The target was a ParB/Sulfiredoxin domain-containing protein from unclassified Candidatus Saccharibacteria, possibly a single domain of it: MKVDFSEVKKVFLTDHDINHGSNKYAMKCLIDANEQCNGRWIRRELNSIEVQRIVLPNHRSHNRKISNLPLVPETGLTVEDTLKRLNLLADYATKNPCCWNIIQRSRTSKSPVFLITQPLERNRDHSKLANFTGHRLYHLDGLHRLVAWGLNGRYVDRKYEPITAFIVGR

The starting design was a 63-residue minibinder: MRLEDLTPEQRRVFDELKKQAEARGLGPGSSRNPFIRFTSEEWIRHLLLAVRAYLADRRARAQ

Here is the predicted structure of the unmutated complex.
Amino acid sequence: MKVDFSEVKKVFLTDHDINHGSNKYAMKCLIDANEQCNGRWIRRELNSIEVQRIVLPNHRSHNRKISNLPLVPETGLTVEDTLKRLNLLADYATKNPCCWNIIQRSRTSKSPVFLITQPLERNRDHSKLANFTGHRLYHLDGLHRLVAWGLNGRYVDRKYEPITAFIVGR
Amino acid sequence: MRLEDLTPEQRRVFDELKKQAEARGLGPGSSRNPFIRFTSEEWIRHLLLAVRAYLADRRARAQ
């Protein structure tokens, strides 16, 4: 369903306190993505395969004095890659308690995710991404929710609940 | 990075991580986690990423 950017912003602001710095950054990413893609937003539900294939940006540790063990160690890994990584890293929670707590608090969130169909051109987090063949979806906002839902078994067929996404681009 | 390119230090960390993960039931073609399955290629790739991350963490903490 085609939607105006004003609706995209309204939905984002309903669920995000703009006074938090990370939410200010996410709003700027939405504005930049809107400009890059000429306001061509759709709202739709994703299936579990599409969600797991979402391409993520690099995400560093929140407290590097405790650990340099990042959630997403390089740009271009997917939600599925990140879930596999977290299962491999037995001590992630102890080494990154701040990031882990955000993930745990996100598990029950009903908020939609925000995606773009090509890398965001004027964005440091996307600057090393290549356009992938096969019509990939790239993260703008929703990283911790996507990870939390996956860790909580939401993407398994029996437990799958559709995930609403706002997607900009062709 | 390829498996054959590991230094002896990197290989020791790789073997340790692999052993610990196998004791927890992880590995190619098996999964005790409800949604995690690794292909053999994914298994090696994720272990190599973990080696790099843990060694970087250890070096930063040793300063």

The site centred on a target helix bearing the charged Glu80, Asp81, Lys84 and Arg85, the polar Asn87 and the hydrophobic Leu83 and Leu88. The binder met this helix and nearby loops with its second helix, the preceding loop and Arg24 of its first helix. All structures were models, and the effect of each change on binding was calculated rather than measured.

The first design combined Arg24→Leu, Asn33→Ser and Phe38→Gln, and predicted affinity fell sharply. No reliable complex could be modelled. Binder Arg24 had hydrogen-bonded to the backbone of target Asn87 and Leu88, which a leucine side chain cannot do, while Phe38 had rested against target Lys84. Either loss might have mattered; Asn33 had made no consistent contact.

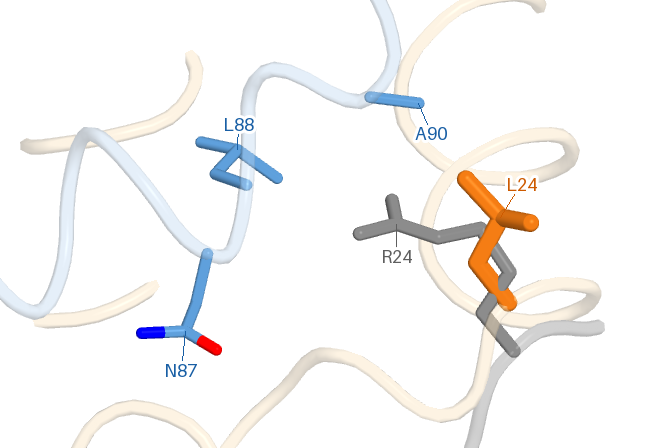
Arg24→Leu is overlaid on the earlier pose near target Asn87, Leu88 and Ala90, with the old side chain gray, the new one orange and target residues blue. In every panel, a dashed line is a polar contact in that particular model; the discussion ignores those that don't recur across predictions.

Glu42→Gln, His46→Thr and Ala50→Glu, all in the second helix, gave a better predicted binder. Glu42 had paired with target Lys84 but lain close to the like-charged Glu80; neutral Gln42 hydrogen-bonded to Glu80 and packed against Lys84. Thr46 kept histidine's contact with Lys84 and exchanged Asp81 for Leu88. Where Ala50 had only grazed the target, Glu50 formed a salt bridge with Arg85 and lay against Leu88 and Leu89.

The binder also shifted, its Ser31 and Asn33 gaining hydrogen bonds to target Asn87, and Asn33 another to the Leu151 backbone, while some contacts of Arg24, Phe35 and Tyr54 lapsed. Relieved repulsion and fuller packing were plausible causes, though no single substitution could be credited. This design became the current lead.

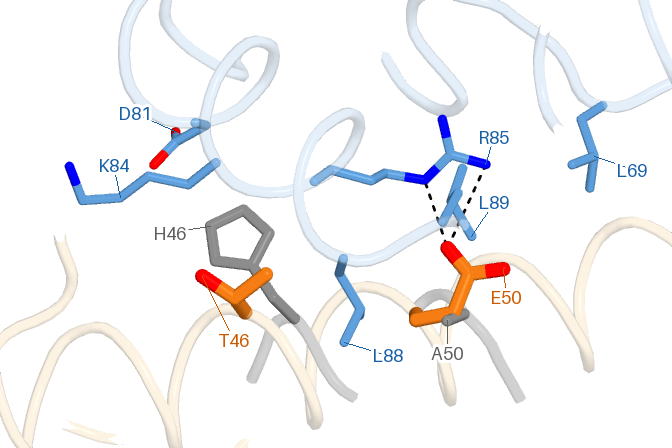
His46→Thr and Ala50→Glu are shown with target Asp81, Lys84, Arg85, Leu88 and Leu89.

Gln42→Arg was strongly disfavored by the calculation, which found no dependable pose. Arginine might in principle have paired with target Glu80, but it also brought a long, positive side chain beside Lys84, probably a poorer fit between these opposite charges than the neutral amide.

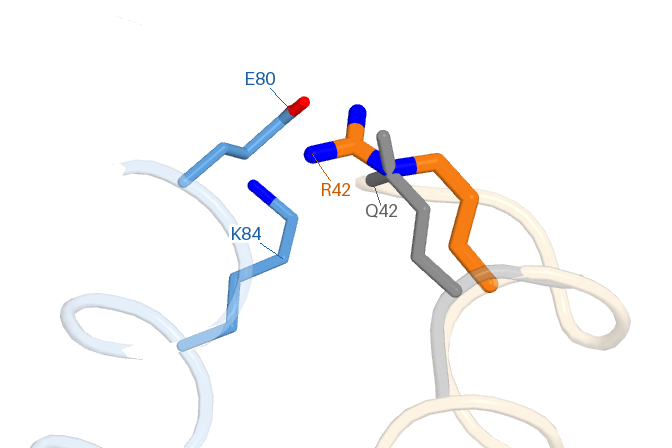
Gln42→Arg is superimposed on the earlier pose beside target Glu80 and Lys84.

Leu26→Met left predicted affinity essentially unchanged. This loop residue moved from target Leu88 to the adjacent Asn87, apparently trading one packing contact for a comparable one, and the current lead was retained.

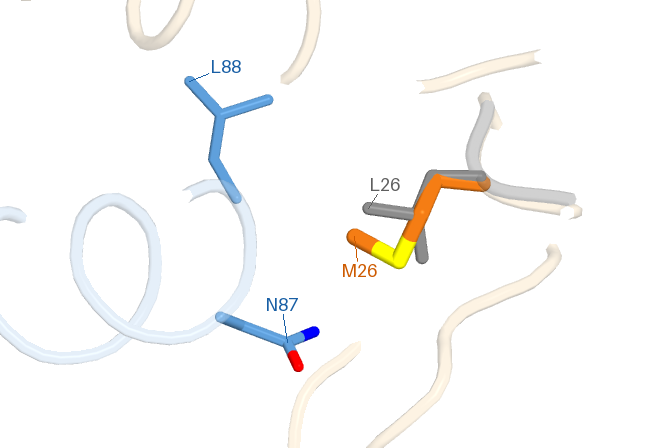
Leu26→Met is shown near target Asn87 and Leu88.

With Leu26→Arg, Glu50→Asp and Arg52→Gln, the design was expected to be a much weaker binder, and its placement became uncertain. Arginine put a charge where leucine had touched target Leu88, aspartate shortened the reach toward Arg85, and glutamine could not sustain the salt bridge to Glu74. Their individual costs could not be separated.

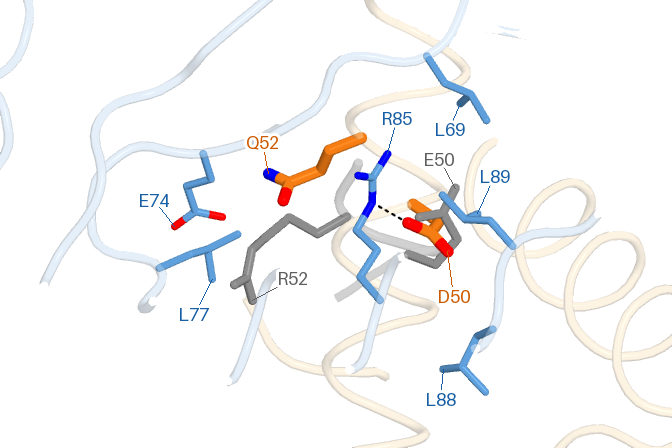
Glu50→Asp and Arg52→Gln are shown with target residues including Glu74, Arg85, Leu88 and Leu89.

Arg37→Tyr, Gln42→Arg and Leu49→Lys were together predicted to be very harmful, yielding no credible complex. Binder Arg37 had bonded to target Lys84 through its backbone, which tyrosine could in principle also do, and Leu49 had made a hydrophobic contact with Leu77 less suited to lysine. Since Arg42 alone had caused a similar collapse, little could be inferred about the other two.

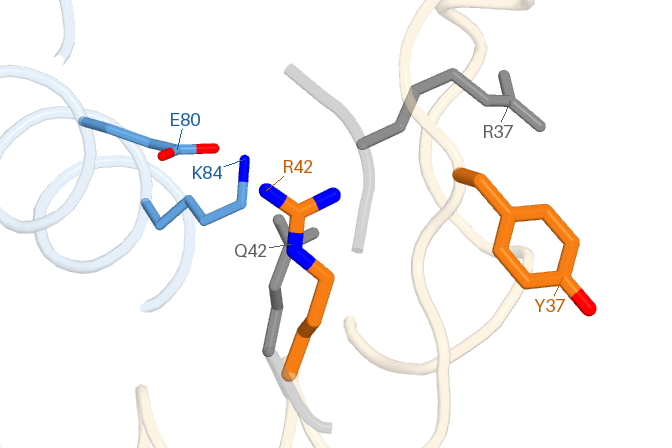
Gln42→Arg and Arg37→Tyr are placed on the earlier pose near target Glu80 and Lys84.

Predicted affinity also dropped steeply with Asn33→Val, Phe38→Ser and Gln42→Lys, and the binding mode was left unresolved. Valine lacked the amide with which Asn33 had bonded to the backbone of target Leu151, and serine offered little of the surface Phe38 had laid against Lys84 and Asn87. Lys42 again set a positive charge by Lys84, consistent with the arginine result but not independent evidence.

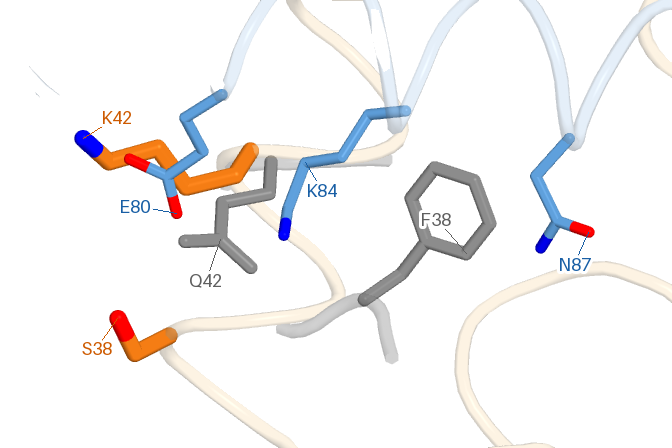
Gln42→Lys and Phe38→Ser are overlaid on the earlier pose with target Glu80, Lys84 and Asn87.

Ile36→Ala produced a poorer predicted binder. From the loop, isoleucine had packed against target Leu83, Lys84, Asn87 and Leu151, whereas alanine held no lasting contact. The hydrogen bonds of binder Ser31 and Asn33 disappeared too, despite new contacts from Arg24 and Pro34, suggesting that the branched hydrophobic side chain had anchored the surrounding loop.

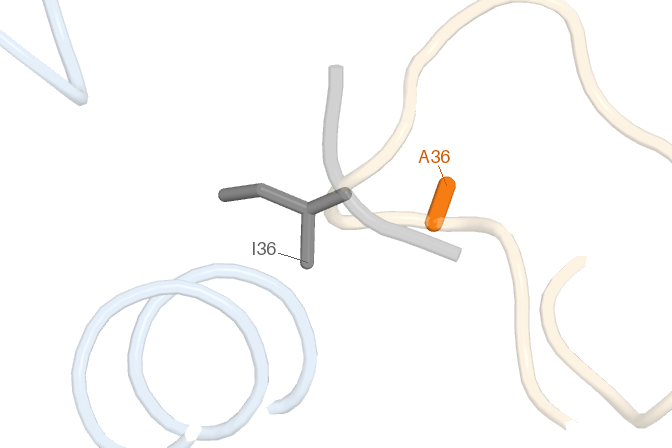
Ile36→Ala is shown with the old binder laid onto the new pose and no target residue near enough to draw.

Arg45→Met lowered predicted affinity. Methionine, although long and flexible, had no charge with which to preserve this helical position's salt bridge to target Asp81, and it found no other stable partner. Binder Ile36 also lost touch with target Leu151, but the missing ion pair was the most direct explanation.

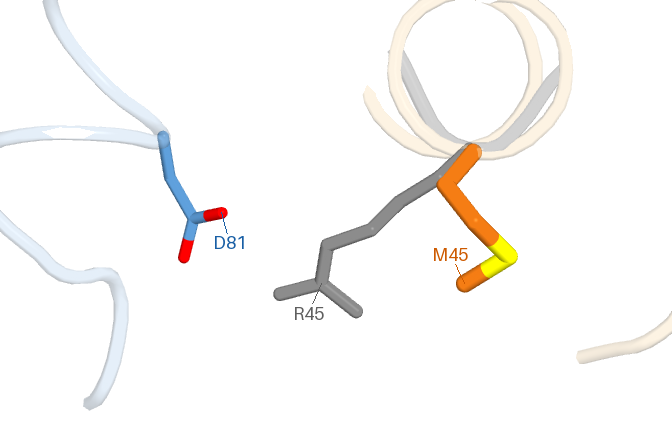
Arg45→Met is shown opposite target Asp81.

Glu50→Gln raised predicted affinity. The salt bridge to target Arg85 became a hydrogen bond, while packing against Leu88 and Leu89 persisted. Beside those leucines, a neutral amide may have been cheaper to withdraw from water than a carboxylate, while still satisfying the arginine. The design replaced the current lead.

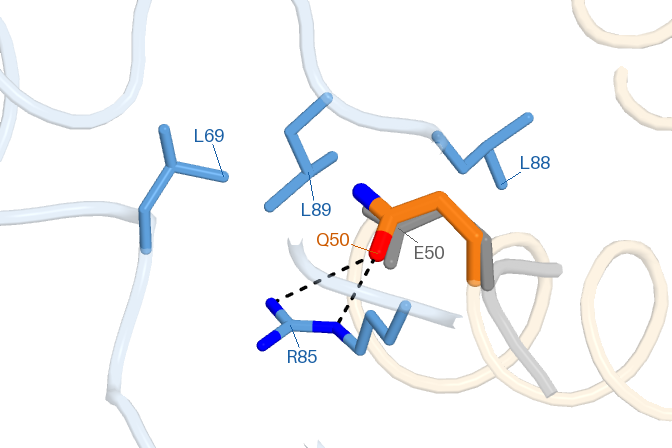
Glu50→Gln is shown among target Leu69, Arg85, Leu88 and Leu89.

Leu47→Met was expected to weaken binding. Both side chains reached from the second helix to target Leu88, and binder Phe38 now touched it too. However, Arg24 lost its hydrogen bond to the Leu88 backbone, Ile36 its contact with Leu151, and Arg37 its backbone bond to Lys84. Leucine's shape may have helped seat the rest of the interface.

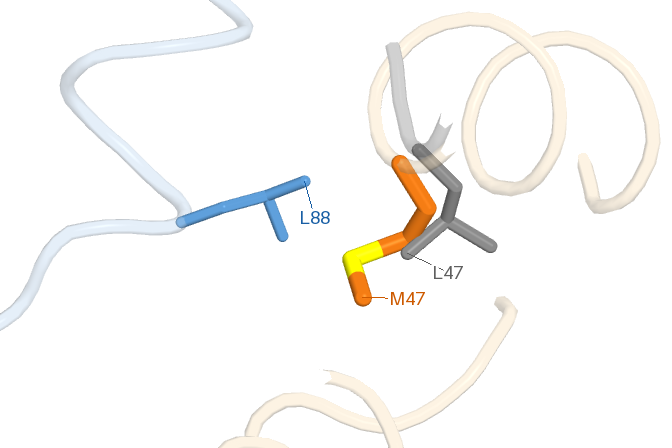
Leu47→Met is shown against target Leu88.

Asp57→Gly was predicted to be harmless, though no improvement. Aspartate had leaned on target Asn68 and glycine made no regular contact, so this outlying interaction seemed to contribute little. The current lead stayed in place.

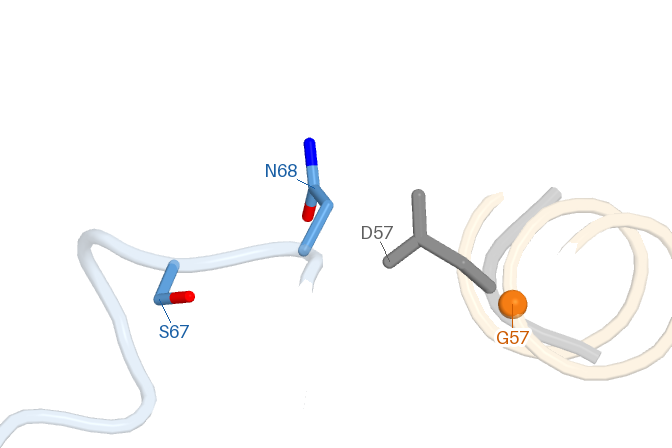
Asp57→Gly is shown near target Ser67 and Asn68.

The calculation disfavored the combination of Phe38→Ile, Asp57→Glu and Arg61→Gln. The direct contacts hardly explained this: Ile38 still met target Lys84 and Asn87, Glu57 still met Asn68 while pairing with the binder's own Arg60, and position 61 remained marginal. Elsewhere Arg32 and Gln42 gained interactions while Phe35, Ile36 and Arg37 lost some, so a disturbed binder loop was one possible cause.

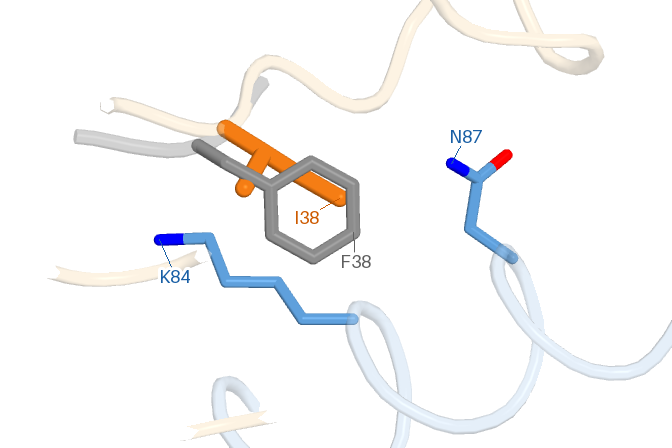
Phe38→Ile is shown beside target Lys84 and Asn87.

Ala21→Gln, Phe35→Thr and Asp57→Pro made a far poorer predicted binder, without a trustworthy pose. Ala21 had only brushed target Leu88, whereas Phe35 had spread across Asn152, Gly153, Val156 and Lys159. Proline, which lacks a backbone amide hydrogen, could have distorted the second helix at a position that had tolerated glycine, but the cause was not isolated.

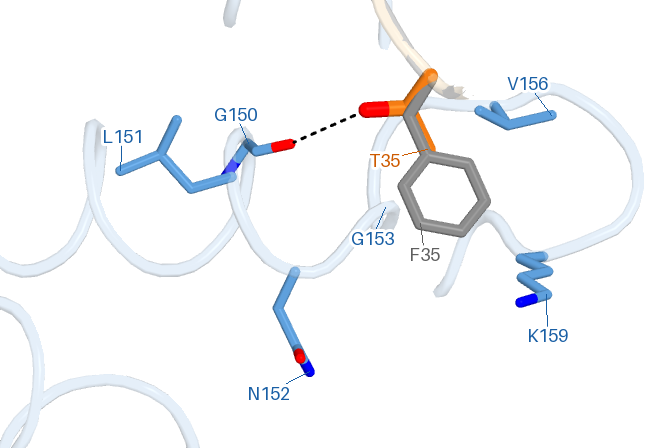
Phe35→Thr is shown with target residues including Asn152, Gly153, Val156 and Lys159.

Phe35→Ala on its own had little effect on predicted affinity. The ring's packing vanished, as did the earlier hydrogen bonds of binder Ser31 and Asn33, but the backbones of Pro34 and Ala35 now bonded to target Lys84, and Asn33 to the Gly150 backbone. The loop appeared to compensate by rearranging, so loss of the ring alone was unlikely to explain the preceding result. The current lead was kept.

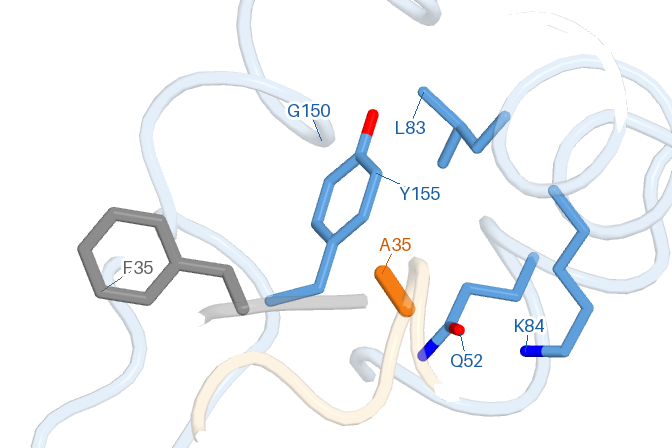
Phe35→Ala is shown with the old binder laid onto the new pose, near target Leu83, Lys84, Gly150 and Tyr155.

With Leu47→Phe, predicted affinity fell markedly. The ring still touched target Leu88, and Gln42 gained a hydrogen bond to Lys84, but the same Arg24, Ile36 and Arg37 interactions were lost as with methionine. Both results suggested a closely fitted space, in which a rigid aromatic ring was harder to accommodate than a flexible chain.

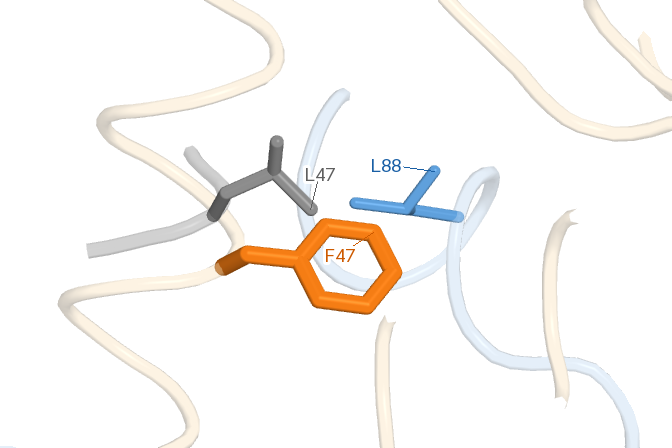
Leu47→Phe is shown against target Leu88.

The best design overall carried Glu42→Gln, His46→Thr and Ala50→Gln, had a confidently modelled interface, and was expected to be a much stronger binder than the starting design: MRLEDLTPEQRRVFDELKKQAEARGLGPGSSRNPFIRFTSEQWIRTLLLQVRAYLADRRARAQ

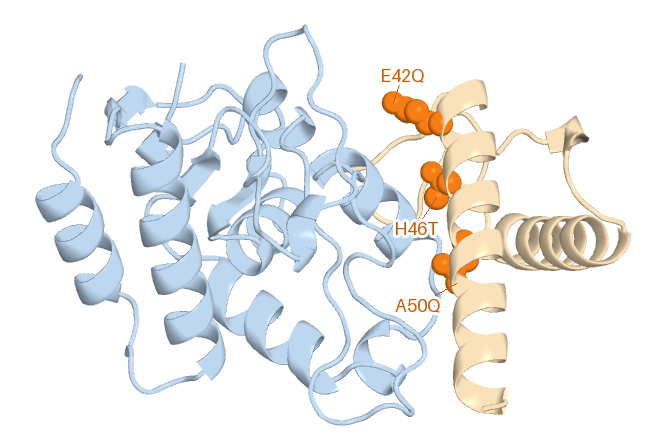
The final complex is shown with the target pale blue, the binder pale orange and the side chains that differ from the start as orange spheres.

Taken together, the predictions favored a binder that covered the hydrophobic parts of the target helix and matched its charges selectively. The clearest preferences were for branched aliphatic side chains at Ile36, against target Leu83 and Leu151, and Leu47, against Leu88; for positive Arg45 opposite Asp81; and for neutral Gln50 between Arg85 and the adjoining leucines. Gln42, between target Glu80 and Lys84, and Thr46 were favored as part of a group. Binder Arg24, Ser31, Asn33, Phe38, Trp43, Leu49 and Arg52 completed most of the modelled interface, although none was tested alone.

Positions 26, 35 and 57 each accepted a substitution at little predicted cost. The calculations argued against a positive charge at position 42, truncation of Ile36, removal of the charge at position 45, and a longer or bulkier replacement for Leu47.